# Fitting a nanobody to a histidine kinase/HSP90-like ATPase domain

The starting design is a nanobody that sits across the helices of a histidine kinase/HSP90-like ATPase domain-containing protein from Bacillota.

Target sequence: MNRTYKLIVDNISENISLVRLNTSFIASRLDFNIEEIEDIKVSVSEAVNYQLNISEKTEIEFLITNNEIQIDVINENLHKKEMNGTSDKFAKMILETLMDKVVFGEKKIHLSKKLKD

Starting nanobody: EVQLQASGGGFVQPGGSLRLSCAASGYTGSIYFLGWFRQAPGKEREFVSAIRTRGRVHTYYADSVKGRFTISRDNSKNTVYLQMNSLRAEDTATYYCAPVSSRYSSDYYDDYAYWGQGTQVTVSS

This is the structural model for those sequences.
């Protein structure tokens, strides 16, 4: 049975810890190990940080299947983001290191991770 | 708060080697990737290499240093190393270590107080 969760908070740095806490809870519904859960948490917070200054709200959708977590970090203005500084250049590297699939779309960053075996 | 201290620079002839160290202290659990950057006088800062600090080792290198530089870590000492071989004059710069990604909520640490003083590498003929 697929389950969905949606989180919408003000797009301010103080809410990133709330985002990480909710991500941890949602990811724990699958049999990910501790390192995998931390990787998912860091990945969501990196995606939120990537778009921190280009919207009023942070909007995240989670989809849990039997063996996969899918996460969309949604921002209608993402296609308008200008790449600044070294940290923006490394966001994709970090996400691709931690997650199985990473897609930077025009209006969202899509992340997914599957259980092994 | 995390403290990062780069060391190990010096003078070396072209073709020589140096090993830089980045010692971390304080709360390091929020650092997921640690990177080396360099800046020569009158030039912009340049990415050199990065390493994942926990779990499986993942490393990244700028094209200009691939095959010559090796990044590594010793988590028992909270230290990251940059082994620089086959040094060239264009490697002359001040080398800094800084977090590349962070569990801190507001900023990446690519331009501000986390750079520290760095360590000078001078390659002269």

Numbering is sequential along each chain, not by an antibody scheme. Nanobody residues Phe33, Phe37, Phe47, His58, Tyr60 and Val100 cover a largely nonpolar target patch around Phe90, Met93, Ile94 and Thr97. In the CDR2 loop, Arg52 and Arg54 form salt bridges with the target's acidic patch of Glu35, Glu38 and Asp39. All structures and effects on binding here come from computation, not measurement.

Each design mutates the current lead, the best nanobody so far.

## 1. What do Tyr108Lys and Asp110His do together?

The pair comes out about level with the starting design in the prediction. In CDR3, Tyr108 only grazes target Asn49, and Asp110 hydrogen-bonds to the backbone of target Thr86; neither replacement holds a contact. Arg52 also loses its salt bridge to target Glu35. New hydrogen bonds from Ser101 and Ser102 to target Glu46 may compensate.

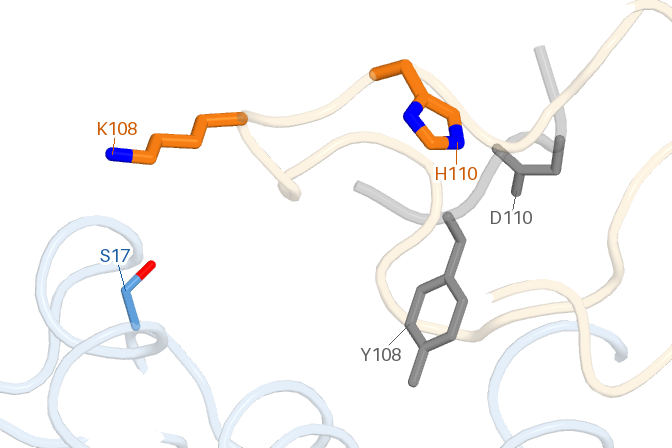
Tyr108Lys and Asp110His near target Ser17, with the old binder overlaid on the new pose, old side chains gray, new ones orange and target residues blue. The close-ups each come from a single predicted structure, whose polar contacts are dashed; the text counts only contacts that most of the models share.

## 2. How does Tyr108Phe fare?

The prediction is essentially unchanged. Removing the hydroxyl ends a marginal touch on target Asn49, while the backbone of Ser102 gains a hydrogen bond to target Glu46.

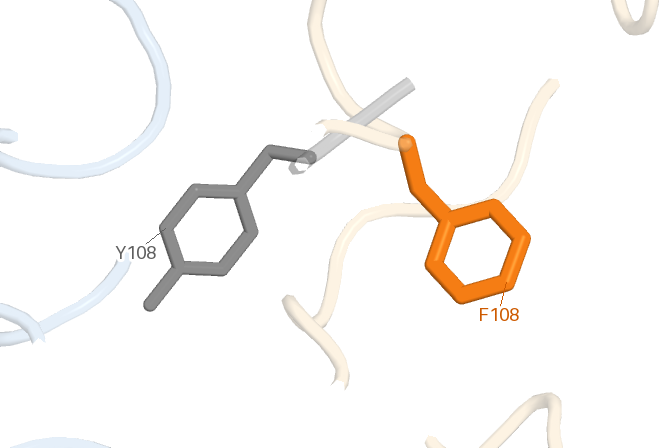
Tyr108Phe, with the old binder overlaid on the new pose and no target residue near enough to draw.

## 3. What happens with Tyr32Val?

This design roughly ties with the current lead. In CDR1, Tyr32 hydrogen-bonds to target Asp39 and rests against target Val42 and Leu98. Valine keeps only the Val42 contact and the pose shifts, so the ring seems dispensable here.

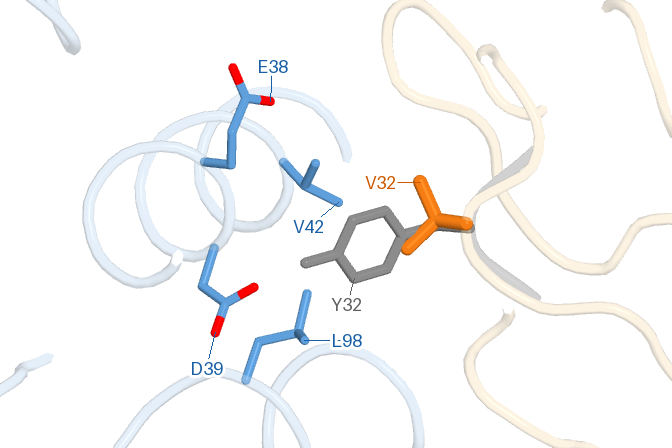
Tyr32Val with target Glu38, Asp39, Val42 and Leu98.

## 4. What about Tyr32Trp with Gly55Arg?

These mutations come out behind in the prediction. Tryptophan enlarges the ring beside target Val42 and Leu98, and arginine replaces a flexible glycine that skims target Glu35. The nanobody can no longer be placed reliably, so contacts cannot show which mutation is responsible.

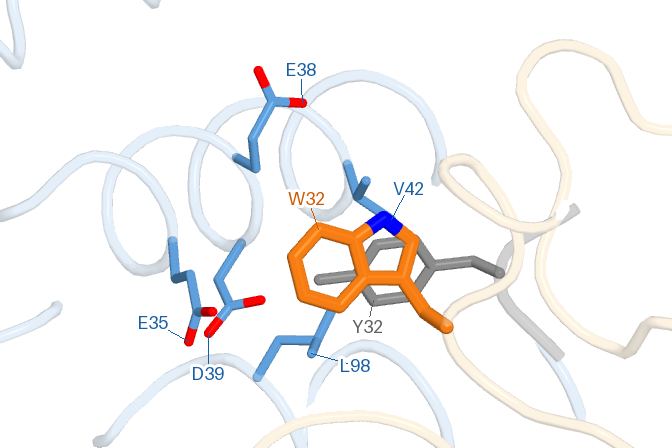
Tyr32Trp with target Glu35, Glu38, Asp39, Val42 and Leu98.

## 5. How do Phe33Trp and Gly55Arg combine?

The prediction puts them behind the current lead. Phe33 originally lies against target Ile94 and Thr97, with Gly55 near target Glu35. Either larger side chain might crowd the interface, but the new pose is too uncertain to tell.

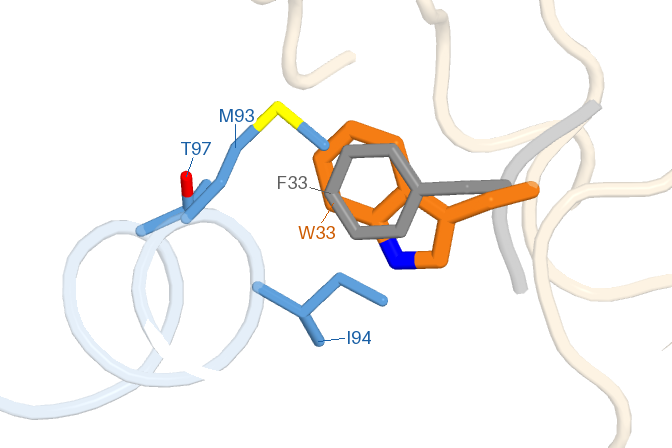
Phe33Trp with target Met93, Ile94 and Thr97.

## 6. What follows from Ser102Lys and Arg103Leu?

Neither gain nor loss is predicted. Leu103 removes a positive charge close to target Arg20 and settles against target Val42. Lys102 brushes target Glu46, where serine had no lasting contact. The chemistry looks helpful, but may be offset by Phe37 losing touch with target Thr86.

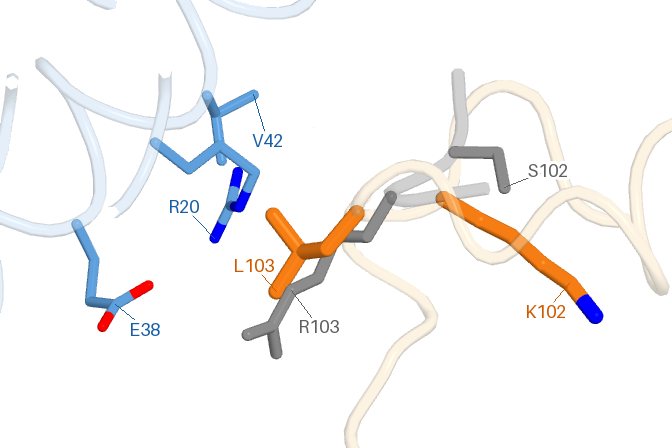
Ser102Lys and Arg103Leu with target Arg20, Glu38 and Val42.

## 7. What does Tyr108Glu do?

It comes out about even. The faint contact with target Asn49 disappears, the pose shifts, and Phe37 leaves target Thr86. Position 108 seems peripheral, since lysine, phenylalanine and glutamate all appear in designs that stay level.

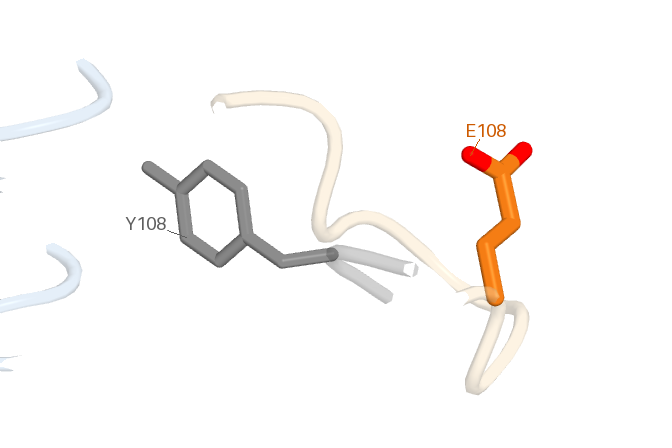
Tyr108Glu, with the old binder overlaid on the new pose and no target residue within drawing range.

## 8. How does Phe33Trp fare alone?

It comes out behind in the prediction, so this mutation is costly even without Gly55Arg. No dependable pose emerges. One inference is that the space against target Ile94 and Thr97 fits a phenyl ring but not the larger indole.

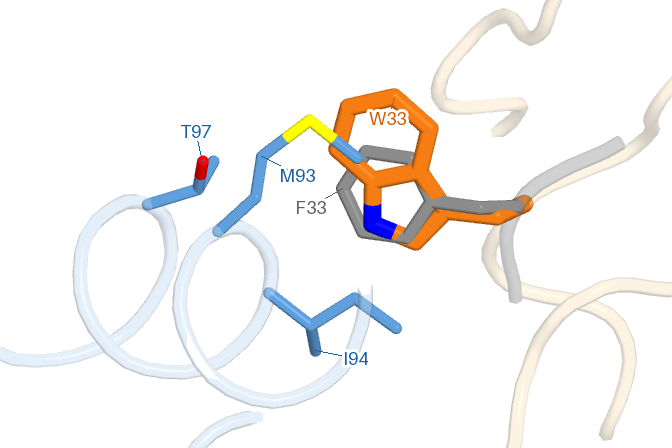
Phe33Trp beside target Met93, Ile94 and Thr97.

## 9. What do Val100Asn and Asp110Leu change?

The result is about level, leaving the starting design as the current lead. Position 100 moves from target Phe90 to Ile94, and Leu110 loses aspartate's hydrogen bond to target Thr86. In the shifted pose, the backbone of Arg45 bonds to target Thr86 and Ala50 meets target Phe90, perhaps making up the difference.

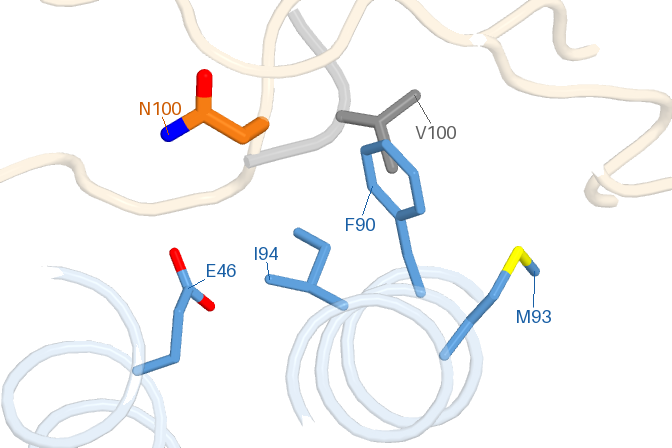
Val100Asn with target Glu46, Phe90, Met93 and Ile94.

## 10. What happens with Arg52Lys and Ser101Gly?

This design comes out far ahead in the prediction and becomes the current lead, carrying both mutations forward. Lys52 keeps arginine's salt bridges to target Glu35 and Asp39 and also lies against target Leu98. Gly101, like serine, touches the target only lightly, but the neighbouring Ser102 backbone gains a hydrogen bond to target Glu46.

The slimmer lysine may fit better, and glycine may let CDR3 relax, but neither mutation is tested alone. The Glu46 bond also appears in designs 1 and 2, so it is unlikely to explain the gain by itself.

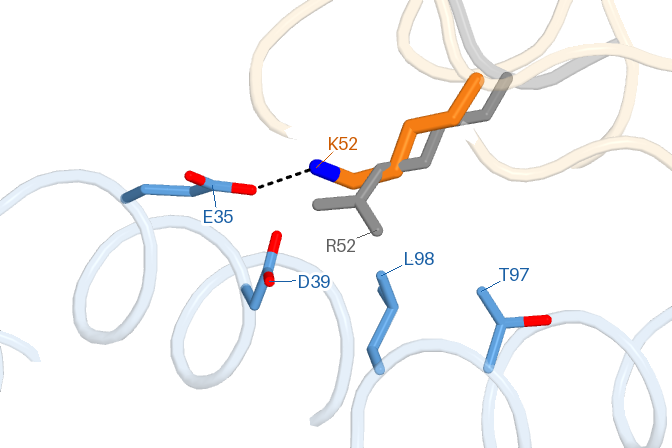
Arg52Lys with target Glu35, Asp39, Thr97 and Leu98.

## 11. What does Arg54Tyr do?

Tyrosine comes out ahead in the prediction and joins the current lead. Arginine's salt bridge to target Glu38 gives way to a ring lying across target Glu35, Glu38 and Asp39, with a hydrogen bond to Asp39. Tyr32 also gains a hydrogen bond to target Arg20. Acidic side chains have nonpolar stems, and covering them may be worth more than an exposed charge pair.

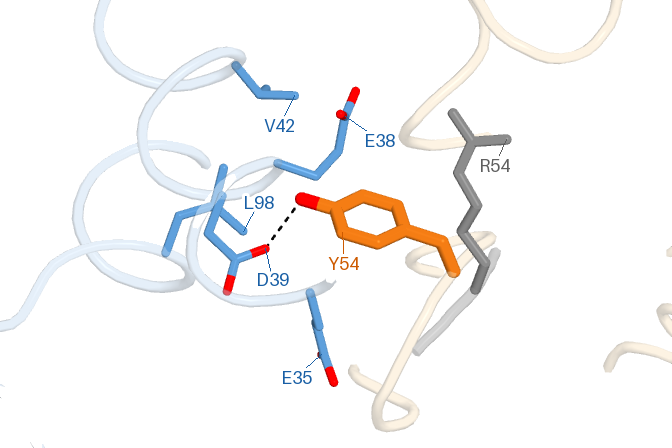
Arg54Tyr with target Glu35, Glu38, Asp39, Val42 and Leu98.

## 12. How does Tyr54Gln compare?

It falls behind the current lead in the prediction. Although glutamine can form hydrogen bonds, it keeps none of tyrosine's contacts with the acidic patch. The pose shifts, and Tyr32 loses its bond to target Arg20.

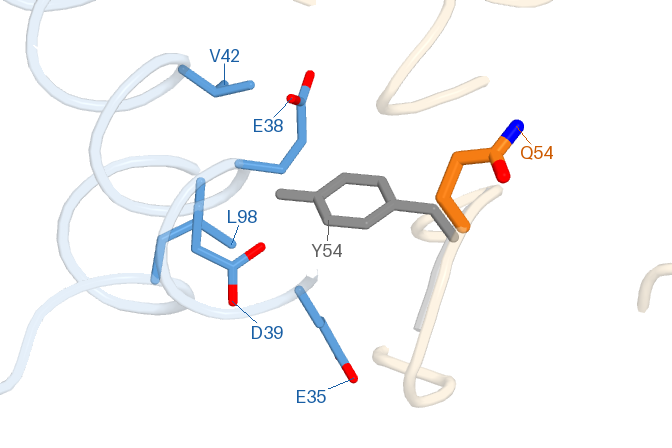
Tyr54Gln with target Glu35, Glu38, Asp39, Val42 and Leu98.

## 13. What about Tyr32Phe?

The prediction hardly moves, and Tyr32 stays. In the current lead, this tyrosine hydrogen-bonds to target Arg20 and Glu38. Phenylalanine gives up those bonds but still rests against target Glu38 and Val42, suggesting that the hydroxyl adds little.

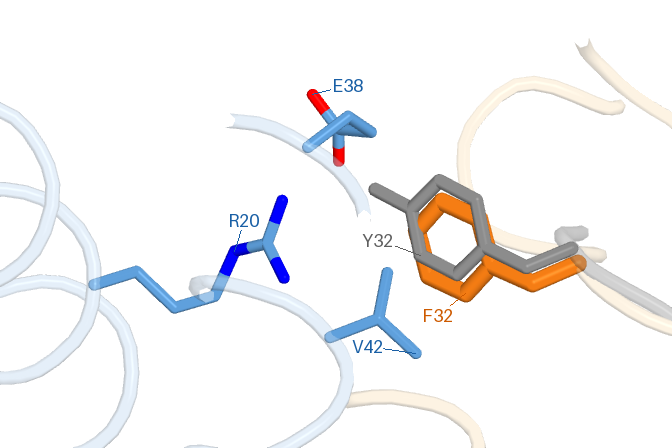
Tyr32Phe with target Arg20, Glu38 and Val42.

## 14. What is the effect of Tyr54Asn?

Asparagine comes out far behind in the prediction. Where tyrosine spans the acidic patch, this short amide only grazes target Glu35. The pose shifts and Tyr32 loses its bond to target Arg20, though design 13 suggests that the missing ring matters more than that bond.

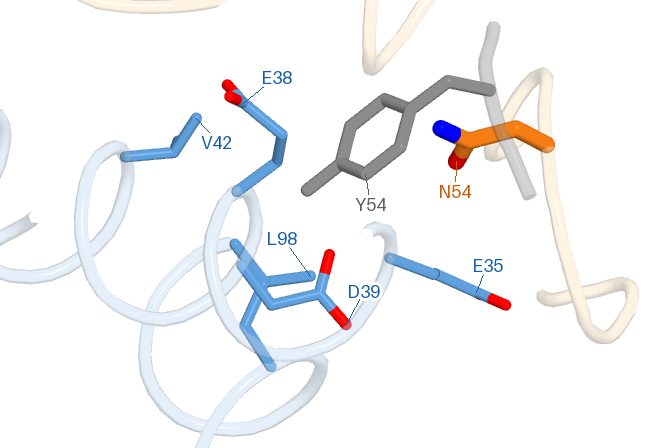
Tyr54Asn with target Glu35, Glu38, Asp39, Val42 and Leu98.

## 15. How do Tyr32Glu and Tyr54Trp fare together?

The prediction places them far behind. Glu32 still touches target Val42, but loses tyrosine's hydrogen bonds and brings negative charge beside target Glu38 and Asp39. Trp54 covers target Glu35 and Glu38 but loses Asp39. The shifted pose also puts Arg56 near the like charge of target Lys113. Repulsion is a plausible cause, although neither mutation is isolated.

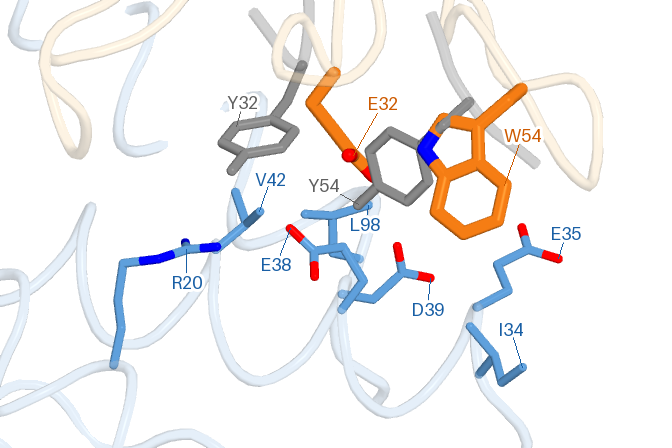
Tyr32Glu and Tyr54Trp with target residues including Arg20, Glu35, Glu38, Asp39 and Val42.

## 16. What comes of Tyr54Gln with Tyr104Arg?

This pair lands far behind in the prediction. Gln54 merely brushes target Glu35, and Arg104 loses the ring's contacts with target Ile16, Arg20 and Ser45. As the pose shifts, Tyr32 trades target Arg20 for Asp39 and Leu98. The setback exceeds that of Tyr54Gln alone, suggesting an added cost from Tyr104Arg.

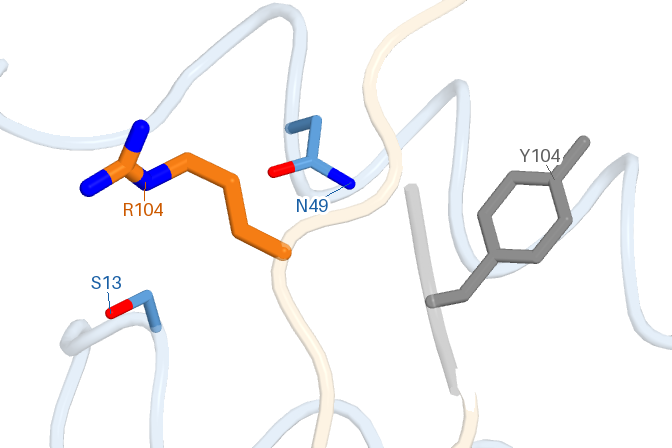
Tyr104Arg near target Ser13 and Asn49, with the old binder overlaid on the new pose.

## 17. What does Tyr104Phe change?

It comes out roughly level and is not kept. Phenylalanine stays against target Arg20 but loses target Ile16 and Ser45. Arg56 gains salt bridges to target Glu35 and Asp39 while approaching the positive target Lys113, so the changes may cancel.

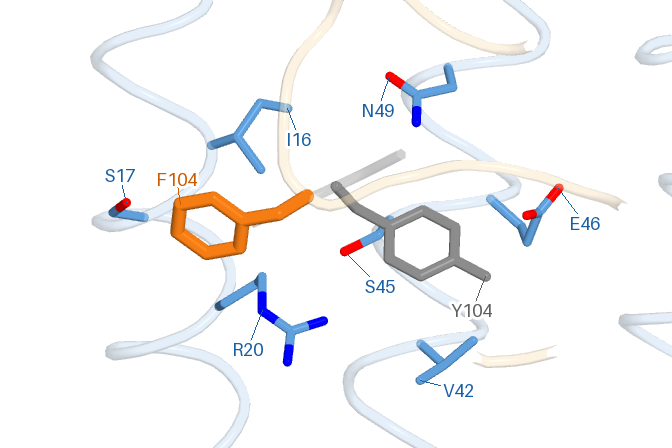
Tyr104Phe with target residues including Ile16, Arg20 and Ser45.

## 18. How does Tyr54Ser fare?

Serine comes out far behind in the prediction. It makes no lasting target contact, the pose shifts, and Tyr32 loses its bond to target Arg20. A hydroxyl apparently cannot stand in for tyrosine without the ring's reach and surface.

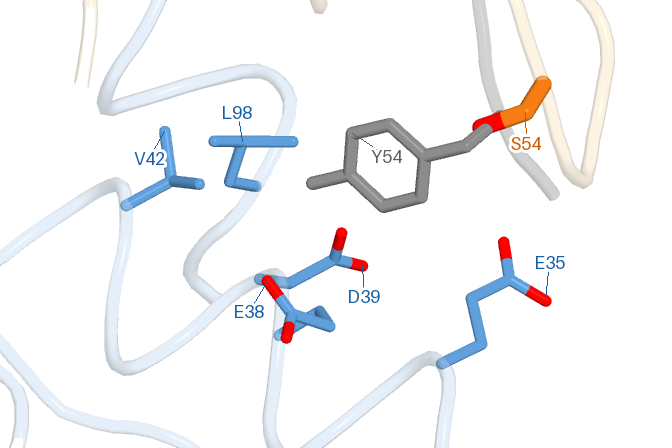
Tyr54Ser with target Glu35, Glu38, Asp39, Val42 and Leu98.

## Which design is best overall?

Design 11, carrying Arg52Lys, Arg54Tyr and Ser101Gly, comes out far ahead of the start in the prediction, with a confidently modelled interface.

Final nanobody: EVQLQASGGGFVQPGGSLRLSCAASGYTGSIYFLGWFRQAPGKEREFVSAIKTYGRVHTYYADSVKGRFTISRDNSKNTVYLQMNSLRAEDTATYYCAPVGSRYSSDYYDDYAYWGQGTQVTVSS

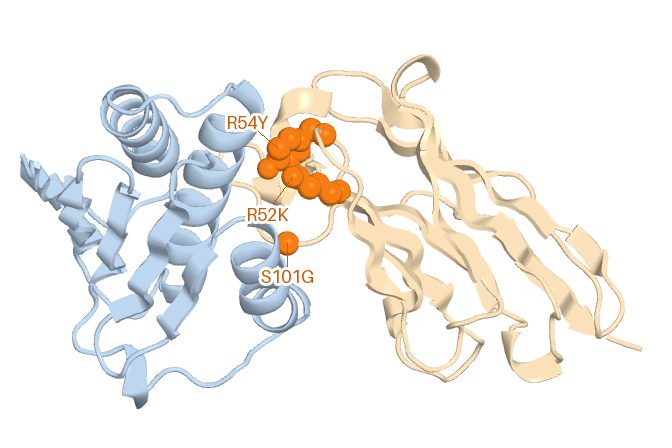
The final complex, with the target pale blue, the nanobody pale orange and side chains that differ from the start as orange spheres.

## What does this target want from a binder?

The predictions favor both charge pairing and close packing at the target's acidic patch. At nanobody position 54, they prefer tyrosine, whose ring covers the patch while its hydroxyl can bond to it. They also favor Lys52, which bridges target Glu35 and Asp39, though only tested together with Gly101.

The target's nonpolar patch stays covered by nanobody Phe33, Phe37, Phe47, His58, Tyr60 and Val100, most of which are never varied. An aromatic ring at nanobody position 104 appears to suit target Arg20. Position 32 accepts tyrosine, phenylalanine or, in the starting design, valine against target Val42, while positions 108 and 110 seem tolerant.

The predictions argue against smaller polar side chains at position 54 and tryptophan at 33. Glu32, Trp32, Trp54, Arg55 and Arg104 in the nanobody also warrant caution, although each appears only alongside another mutation.